The target was a putative NAD(P)H nitroreductase, or possibly one domain of it. The site was a helical surface with an adjoining loop, and the binder was a 124-residue nanobody, numbered sequentially rather than by an antibody scheme.

Target sequence: MIFDIIKRRRSIFPAQYNDEPISRENIEKVLEAANFAPTHKKTEPWRFKVLQGEAKEKLGLFLSLKYMETDPKPKQFKVEKLIQNPKKAAAVIAICMQRDLQESVPEWEEVAATAMAVQNMWLCCTELGIGSYWSSPGLIKYMGDFFELNTGEVCLGFFYMGYTDEEIPVVSKGPWQEKVTWM

Starting nanobody: QVQLVESGGGSVQAGGSLRLSCAASGSTSGINKMAWFRQAPGKGREGVAVIRKGPNYADAVKGRFTISQDNAKNTLYLQMNSLKPEDTAMYYCAALQRLSGRQRSNGFPVDVYWGQGTQVTVSS

The nanobody's framework and CDR3 covered the target's hydrophobic Leu61, Phe62, Leu65 and Phe146, while charged side chains paired with target Lys58, Glu69 and Glu148. All structures and effects on binding here were computed, not measured. Each trial edited the best design so far, called the parent.

## Trial 1: Val112

Modeling suggested that, upon p.Val112Leu in CDR3, the binder gained affinity. Valine had rested against target Lys58 and Leu61. Leucine, one carbon longer, also reached Phe62 and Phe146, plausibly filling this hydrophobic patch better. The edit was carried forward.

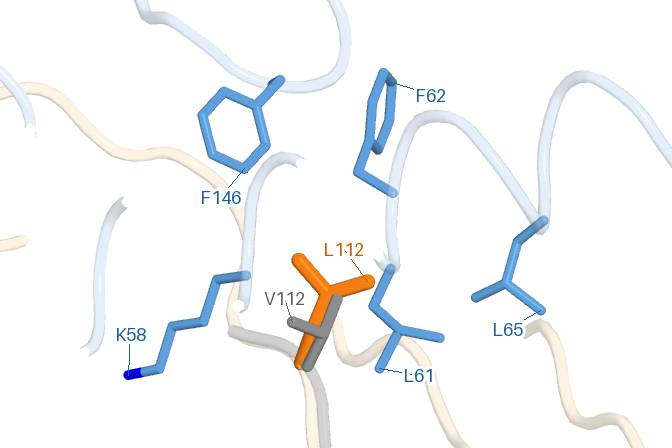
The p.Val112Leu edit near target Lys58, Leu61, Phe62 and Phe146, with the old side chain gray, the new one orange and target residues blue. Only one of the repeated predictions is pictured each time, with dashes for its possible hydrogen bonds; a bond that most other predictions lack is treated as absent in the text.

## Trial 2: Asn56

In the model, p.Asn56Ser in CDR2 left the binder about as sticky as before. Asparagine had hydrogen-bonded to the target backbone at Met68 and Asp71, whereas the shorter serine only grazed Met68. Those bonds apparently mattered little, and the parent stayed.

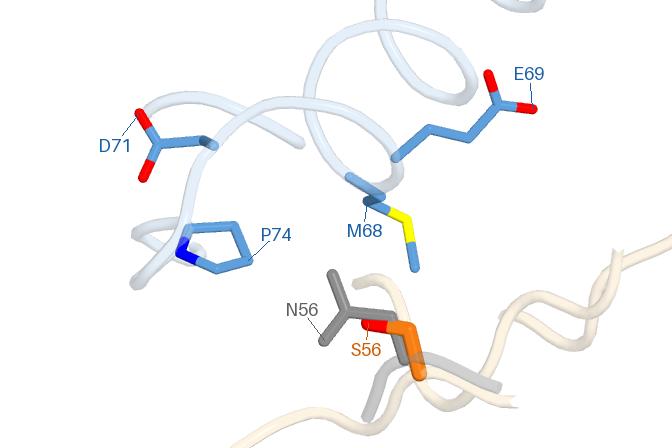
The p.Asn56Ser edit near target Met68, Glu69 and Asp71.

## Trial 3: Arg98

With p.Arg98Lys in CDR3, the target was expected to be held about equally tightly. Arginine had only brushed target Asp145, and lysine found no lasting partner, so there was probably little to lose. Arginine remained.

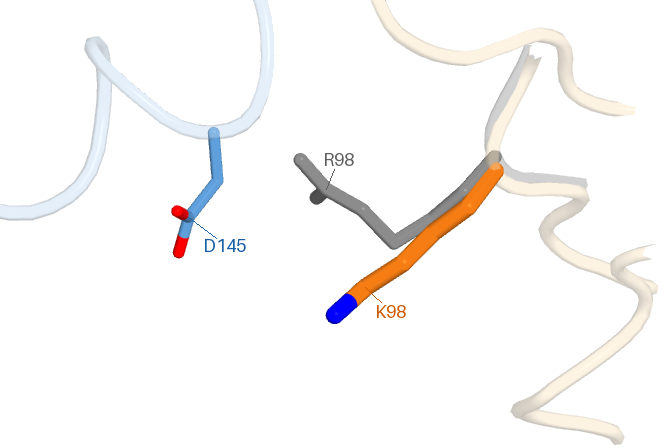
The p.Arg98Lys edit near target Asp145.

## Trial 4: Phe108

The CDR3 edit p.Phe108Asp was predicted to weaken binding greatly. Phenylalanine had nestled against target Phe146 and Phe147, but the variant could not be placed reliably. A small, charged side chain likely made a poor neighbor for those rings, and the edit was dropped.

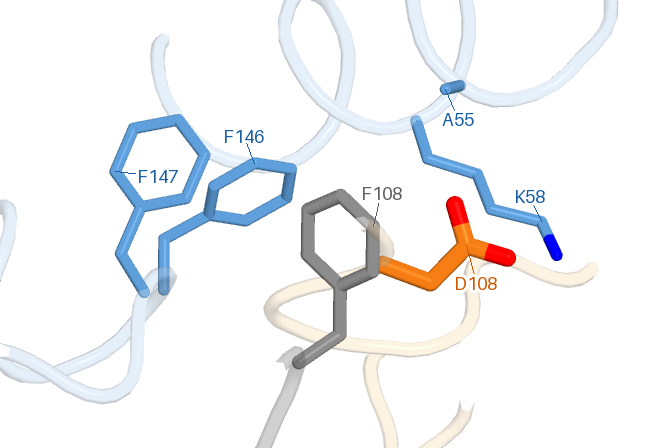
The p.Phe108Asp variant laid onto the parent's pose, near target Phe146 and Phe147.

## Trial 5: Pro109

Upon p.Pro109Lys in CDR3, the binder gained a great deal of modeled affinity. Proline had lain along target Phe146, Phe147 and Glu148. Lysine touched Asp145, Phe147 and Glu148, hydrogen-bonded to the backbone of Gly144, and made a backbone-to-backbone hydrogen bond with Phe146.

Proline lacks the amide hydrogen needed to donate such a bond, so replacing it may have let the two backbones pair. A positive charge may also have suited this acidic stretch. This variant became the parent.

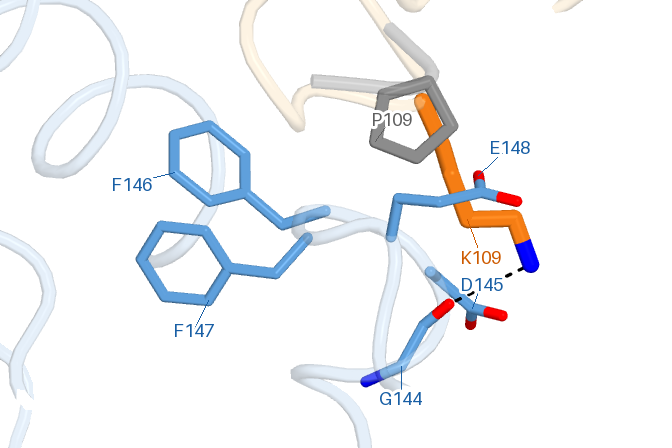
The p.Pro109Lys edit beside target Gly144 through Glu148.

## Trial 6: Leu96 and Arg102

Together, the CDR3 edits p.Leu96Glu and p.Arg102Pro rendered the binder stickier in the model. Glutamate lay against target Phe62 as leucine had, and neither residue at 102 kept hold of the target. Binder Arg104 newly leaned on target Glu148. These contacts did not clearly explain the gain, and neither edit could be credited alone. Both were kept.

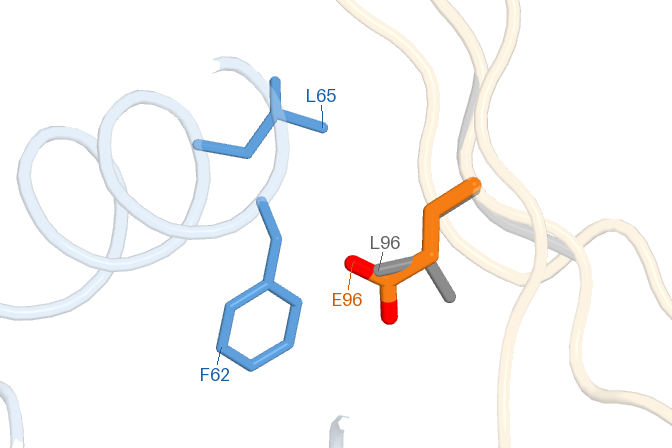
The p.Leu96Glu edit near target Phe62 and Leu65.

## Trial 7: Asp111

With p.Asp111Gln in CDR3, the predicted grip on the target hardly changed. Aspartate's salt bridge to target Lys58 became a hydrogen bond, with glutamine still lying against the lysine. A neutral polar partner seemed sufficient, but the parent stood.

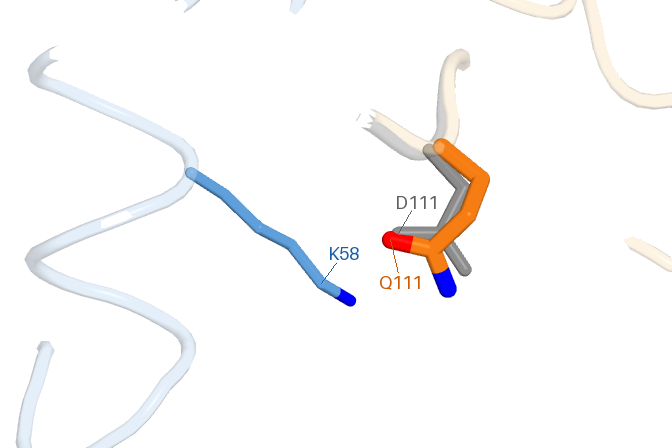
The p.Asp111Gln edit near target Lys58.

## Trial 8: Val110

In the calculations, p.Val110Phe in CDR3 weakened binding sharply. Valine had sat on target Phe146, but phenylalanine met Asp145 instead. Binder Glu96, Phe108 and Asp111 also lost packing against target Phe62, Phe147 and Lys58, respectively. The ring was probably too bulky and displaced the loop, so valine stayed.

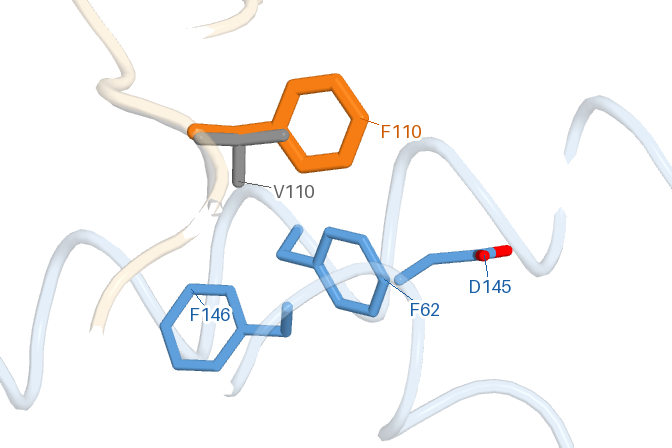
The p.Val110Phe edit near target Phe62, Asp145 and Phe146.

## Trial 9: Leu112

Modeling suggested that the binder retained its affinity upon the reversion p.Leu112Val. Valine lost target Phe146 but kept Lys58, Leu61 and, unlike in the starting design, Phe62. Binder Val110 now touched Phe62 too. Leucine's earlier advantage evidently depended on the surrounding sequence, though it was retained.

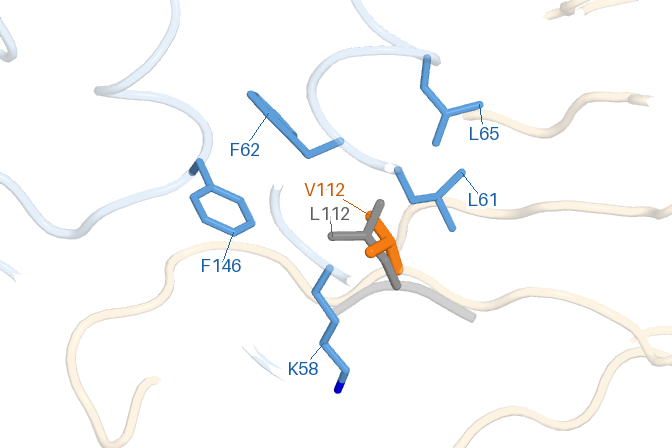
The p.Leu112Val edit near target Lys58, Leu61, Phe62 and Phe146.

## Trial 10: Glu96

The edit p.Glu96Gln made the modeled binder no more or less sticky. Glutamate had pressed against target Phe62, while glutamine only skimmed Phe62 and Leu65. Neither the charge nor the closer contact appeared essential, and the parent was unchanged.

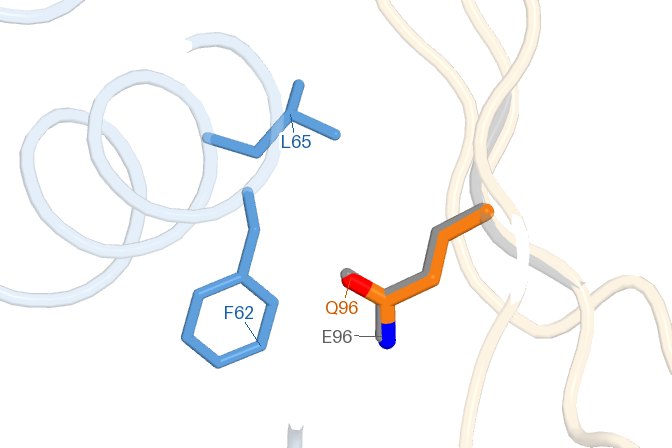
The p.Glu96Gln edit near target Phe62 and Leu65.

## Trial 11: Val50

With p.Val50Ile in CDR2, the target was expected to be held about as firmly. Valine had touched target Met68, and the larger isoleucine added Leu65 and Glu69. More contact brought no clear benefit, so the edit was set aside.

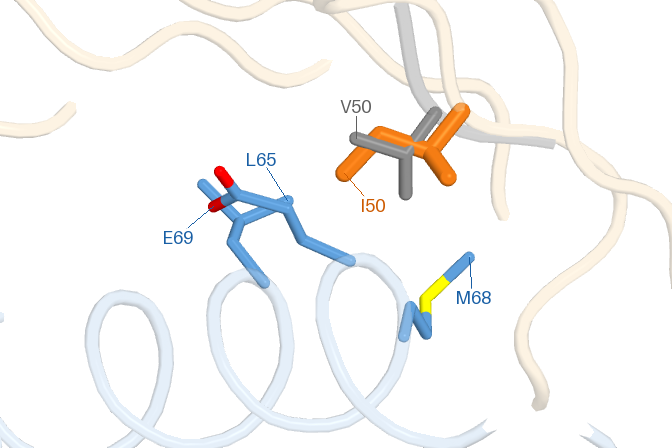
The p.Val50Ile edit near target Leu65, Met68 and Glu69.

## Trial 12: Phe108

The edit p.Phe108Leu was predicted to leave binding essentially unchanged. Leucine kept phenylalanine's contacts with target Phe146 and Phe147. Given the aspartate result, this position seemed to need hydrophobic bulk, though not necessarily a ring. Phenylalanine stayed.

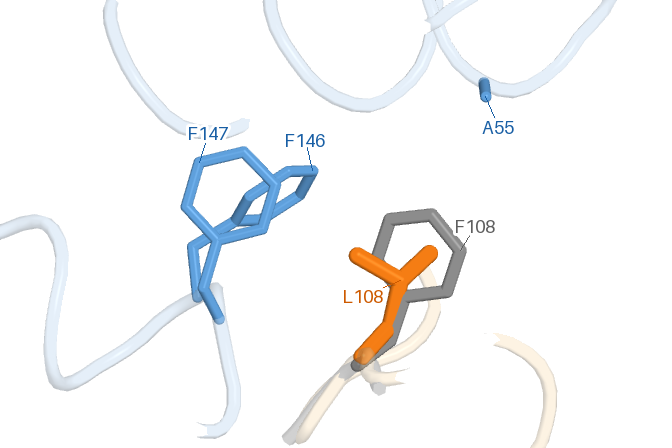
The p.Phe108Leu edit near target Phe146 and Phe147.

## Trial 13: Glu96 and Asp111

Upon p.Glu96Ser and p.Asp111Ile, the binder lost much of its computed affinity. Serine gave up target Phe62 and merely grazed Leu65. Isoleucine, unable to offer a salt bridge or side-chain hydrogen bond, lost target Lys58. Either change, or both, could have been responsible, and neither was kept.

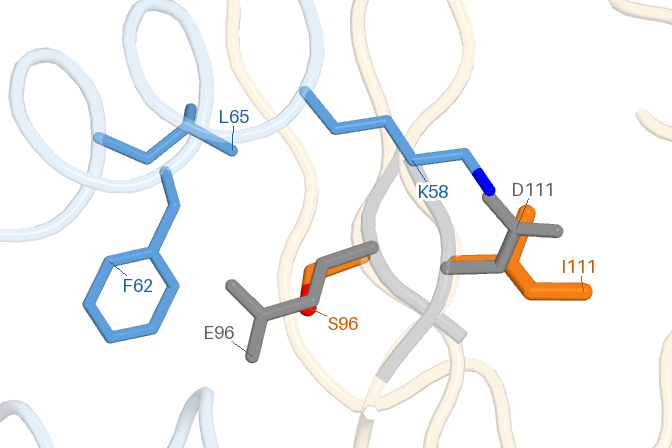
The p.Glu96Ser and p.Asp111Ile edits near target Lys58, Phe62 and Leu65.

## Trial 14: Tyr113

In the model, p.Tyr113Met in CDR3 left the binder similarly sticky. Both side chains made only glancing contact with target Leu61, suggesting a peripheral position. Binder Asp111 lost its packing against target Lys58 without evident cost. The parent remained.

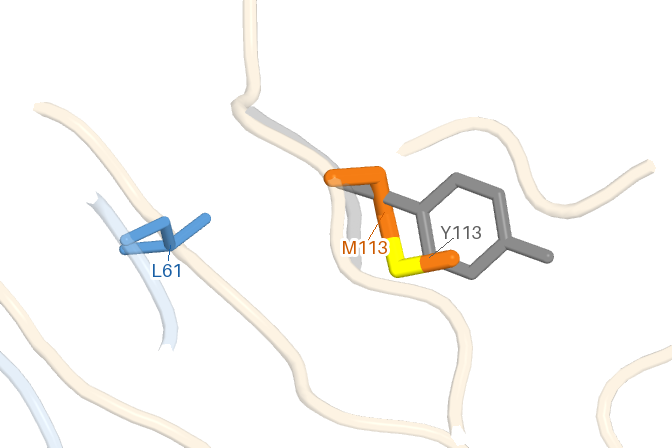
The p.Tyr113Met edit near target Leu61.

## Trial 15: Ala94 and Asp111

With p.Ala94Met and p.Asp111Trp in CDR3, the predicted hold on the target was far weaker. Methionine extended alanine's contact with target Leu61 to Leu65. Tryptophan spread over target Glu54, Ala55 and Lys58 but gave up the salt bridge.

Despite some gains elsewhere, the binder's framework residue Phe37 lost target Leu61 and Leu65, and its Arg45 lost target Ile83. Added bulk may have shifted the nanobody, though neither edit was tested alone. Both were discarded.

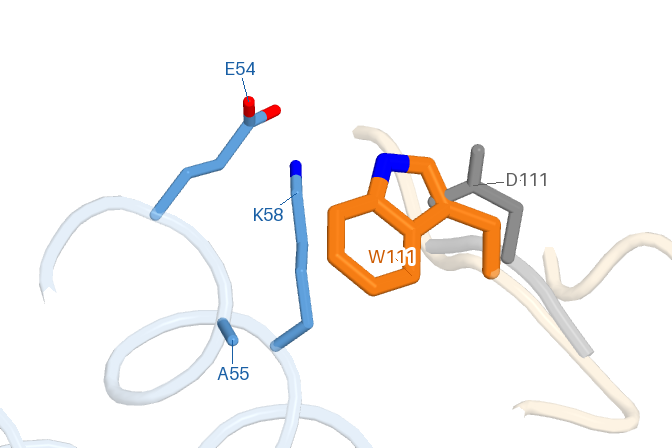
The p.Asp111Trp edit near target Glu54, Ala55 and Lys58.

## Trial 16: Leu112

The edit p.Leu112Trp was predicted to weaken binding substantially. Tryptophan kept target Lys58, Leu61 and Phe62 but traded Phe146 for Leu65. Some contacts formed elsewhere, yet binder Phe37 lost target Ser64 and Val79, and binder Arg45 lost target Ile83. Since valine had also missed Phe146 without penalty, crowding was the likelier cause. Leucine stayed.

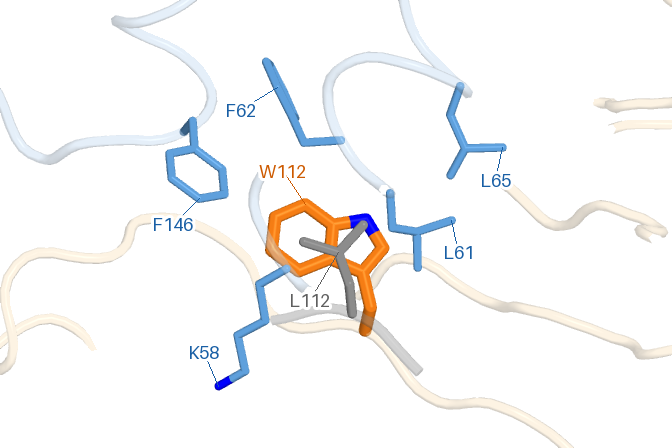
The p.Leu112Trp edit near target Leu61, Phe62, Leu65 and Phe146.

## Trial 17: Leu112

Modeling suggested a steep loss of affinity upon p.Leu112Asp, and no trustworthy arrangement of the complex emerged. Leucine had been tucked against target Leu61, Phe62 and Phe146, where burying a carboxylate was probably costly even with Lys58 nearby. The edit was rejected.

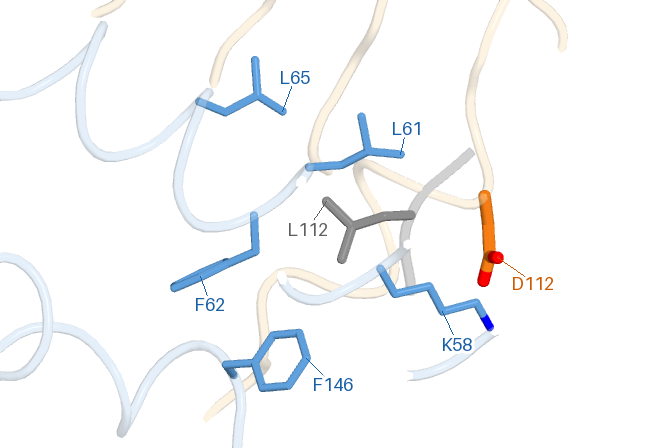
The p.Leu112Asp edit near target Lys58, Leu61, Phe62 and Phe146.

## Trial 18: Arg104

The CDR3 edit p.Arg104Lys barely altered the binder's predicted stickiness. Lysine preserved both the packing and the salt bridge with target Glu148, so either positive side chain seemed to serve. The parent was kept.

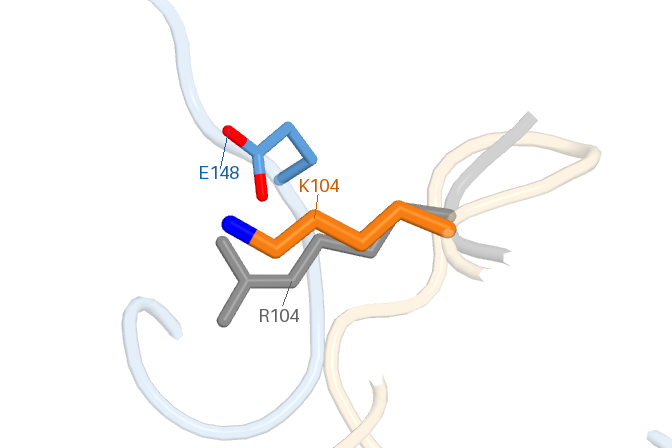
The p.Arg104Lys edit near target Glu148.

## What the predictions favored

The best design came from trial 6 and carried p.Leu96Glu, p.Arg102Pro, p.Pro109Lys and p.Val112Leu. It was predicted to bind far better than the starting nanobody, with a confidently modeled interface.

Final nanobody: QVQLVESGGGSVQAGGSLRLSCAASGSTSGINKMAWFRQAPGKGREGVAVIRKGPNYADAVKGRFTISQDNAKNTLYLQMNSLKPEDTAMYYCAAEQRLSGPQRSNGFKVDLYWGQGTQVTVSS

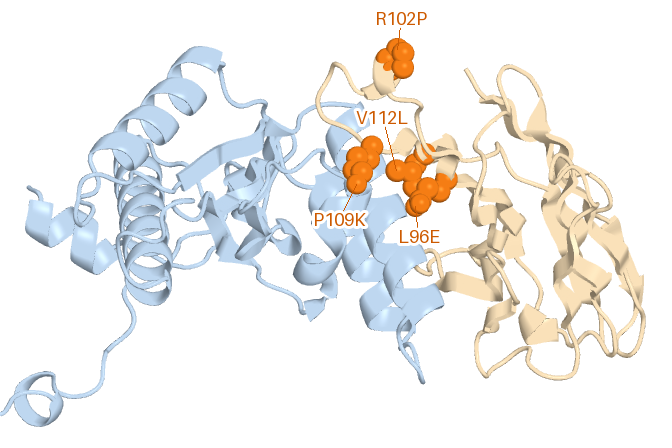
The final complex, with the target pale blue, the binder pale orange and side chains that differ from the start as orange spheres.

The predictions favored a CDR3 that paired its backbone with target Phe146 and Glu148, with lysine rather than proline at binder position 109. Around it, the target's hydrophobic surface suited phenylalanine or leucine at 108, a compact valine at 110, and leucine or valine at 112.

Among the binder's polar positions, aspartate or glutamine at 111 suited target Lys58, arginine or lysine at 104 suited target Glu148, and glutamate or glutamine served at 96. Binder Phe37 and Trp114 covered the target's helices, and binder Lys33 and Arg52 paired with target Glu69, although none of these was varied.

The predictions argued against aspartate at binder positions 108 and 112, and against oversized rings at 110 and 112. They also cautioned against losing the polar partner for target Lys58, though that evidence came only from paired edits.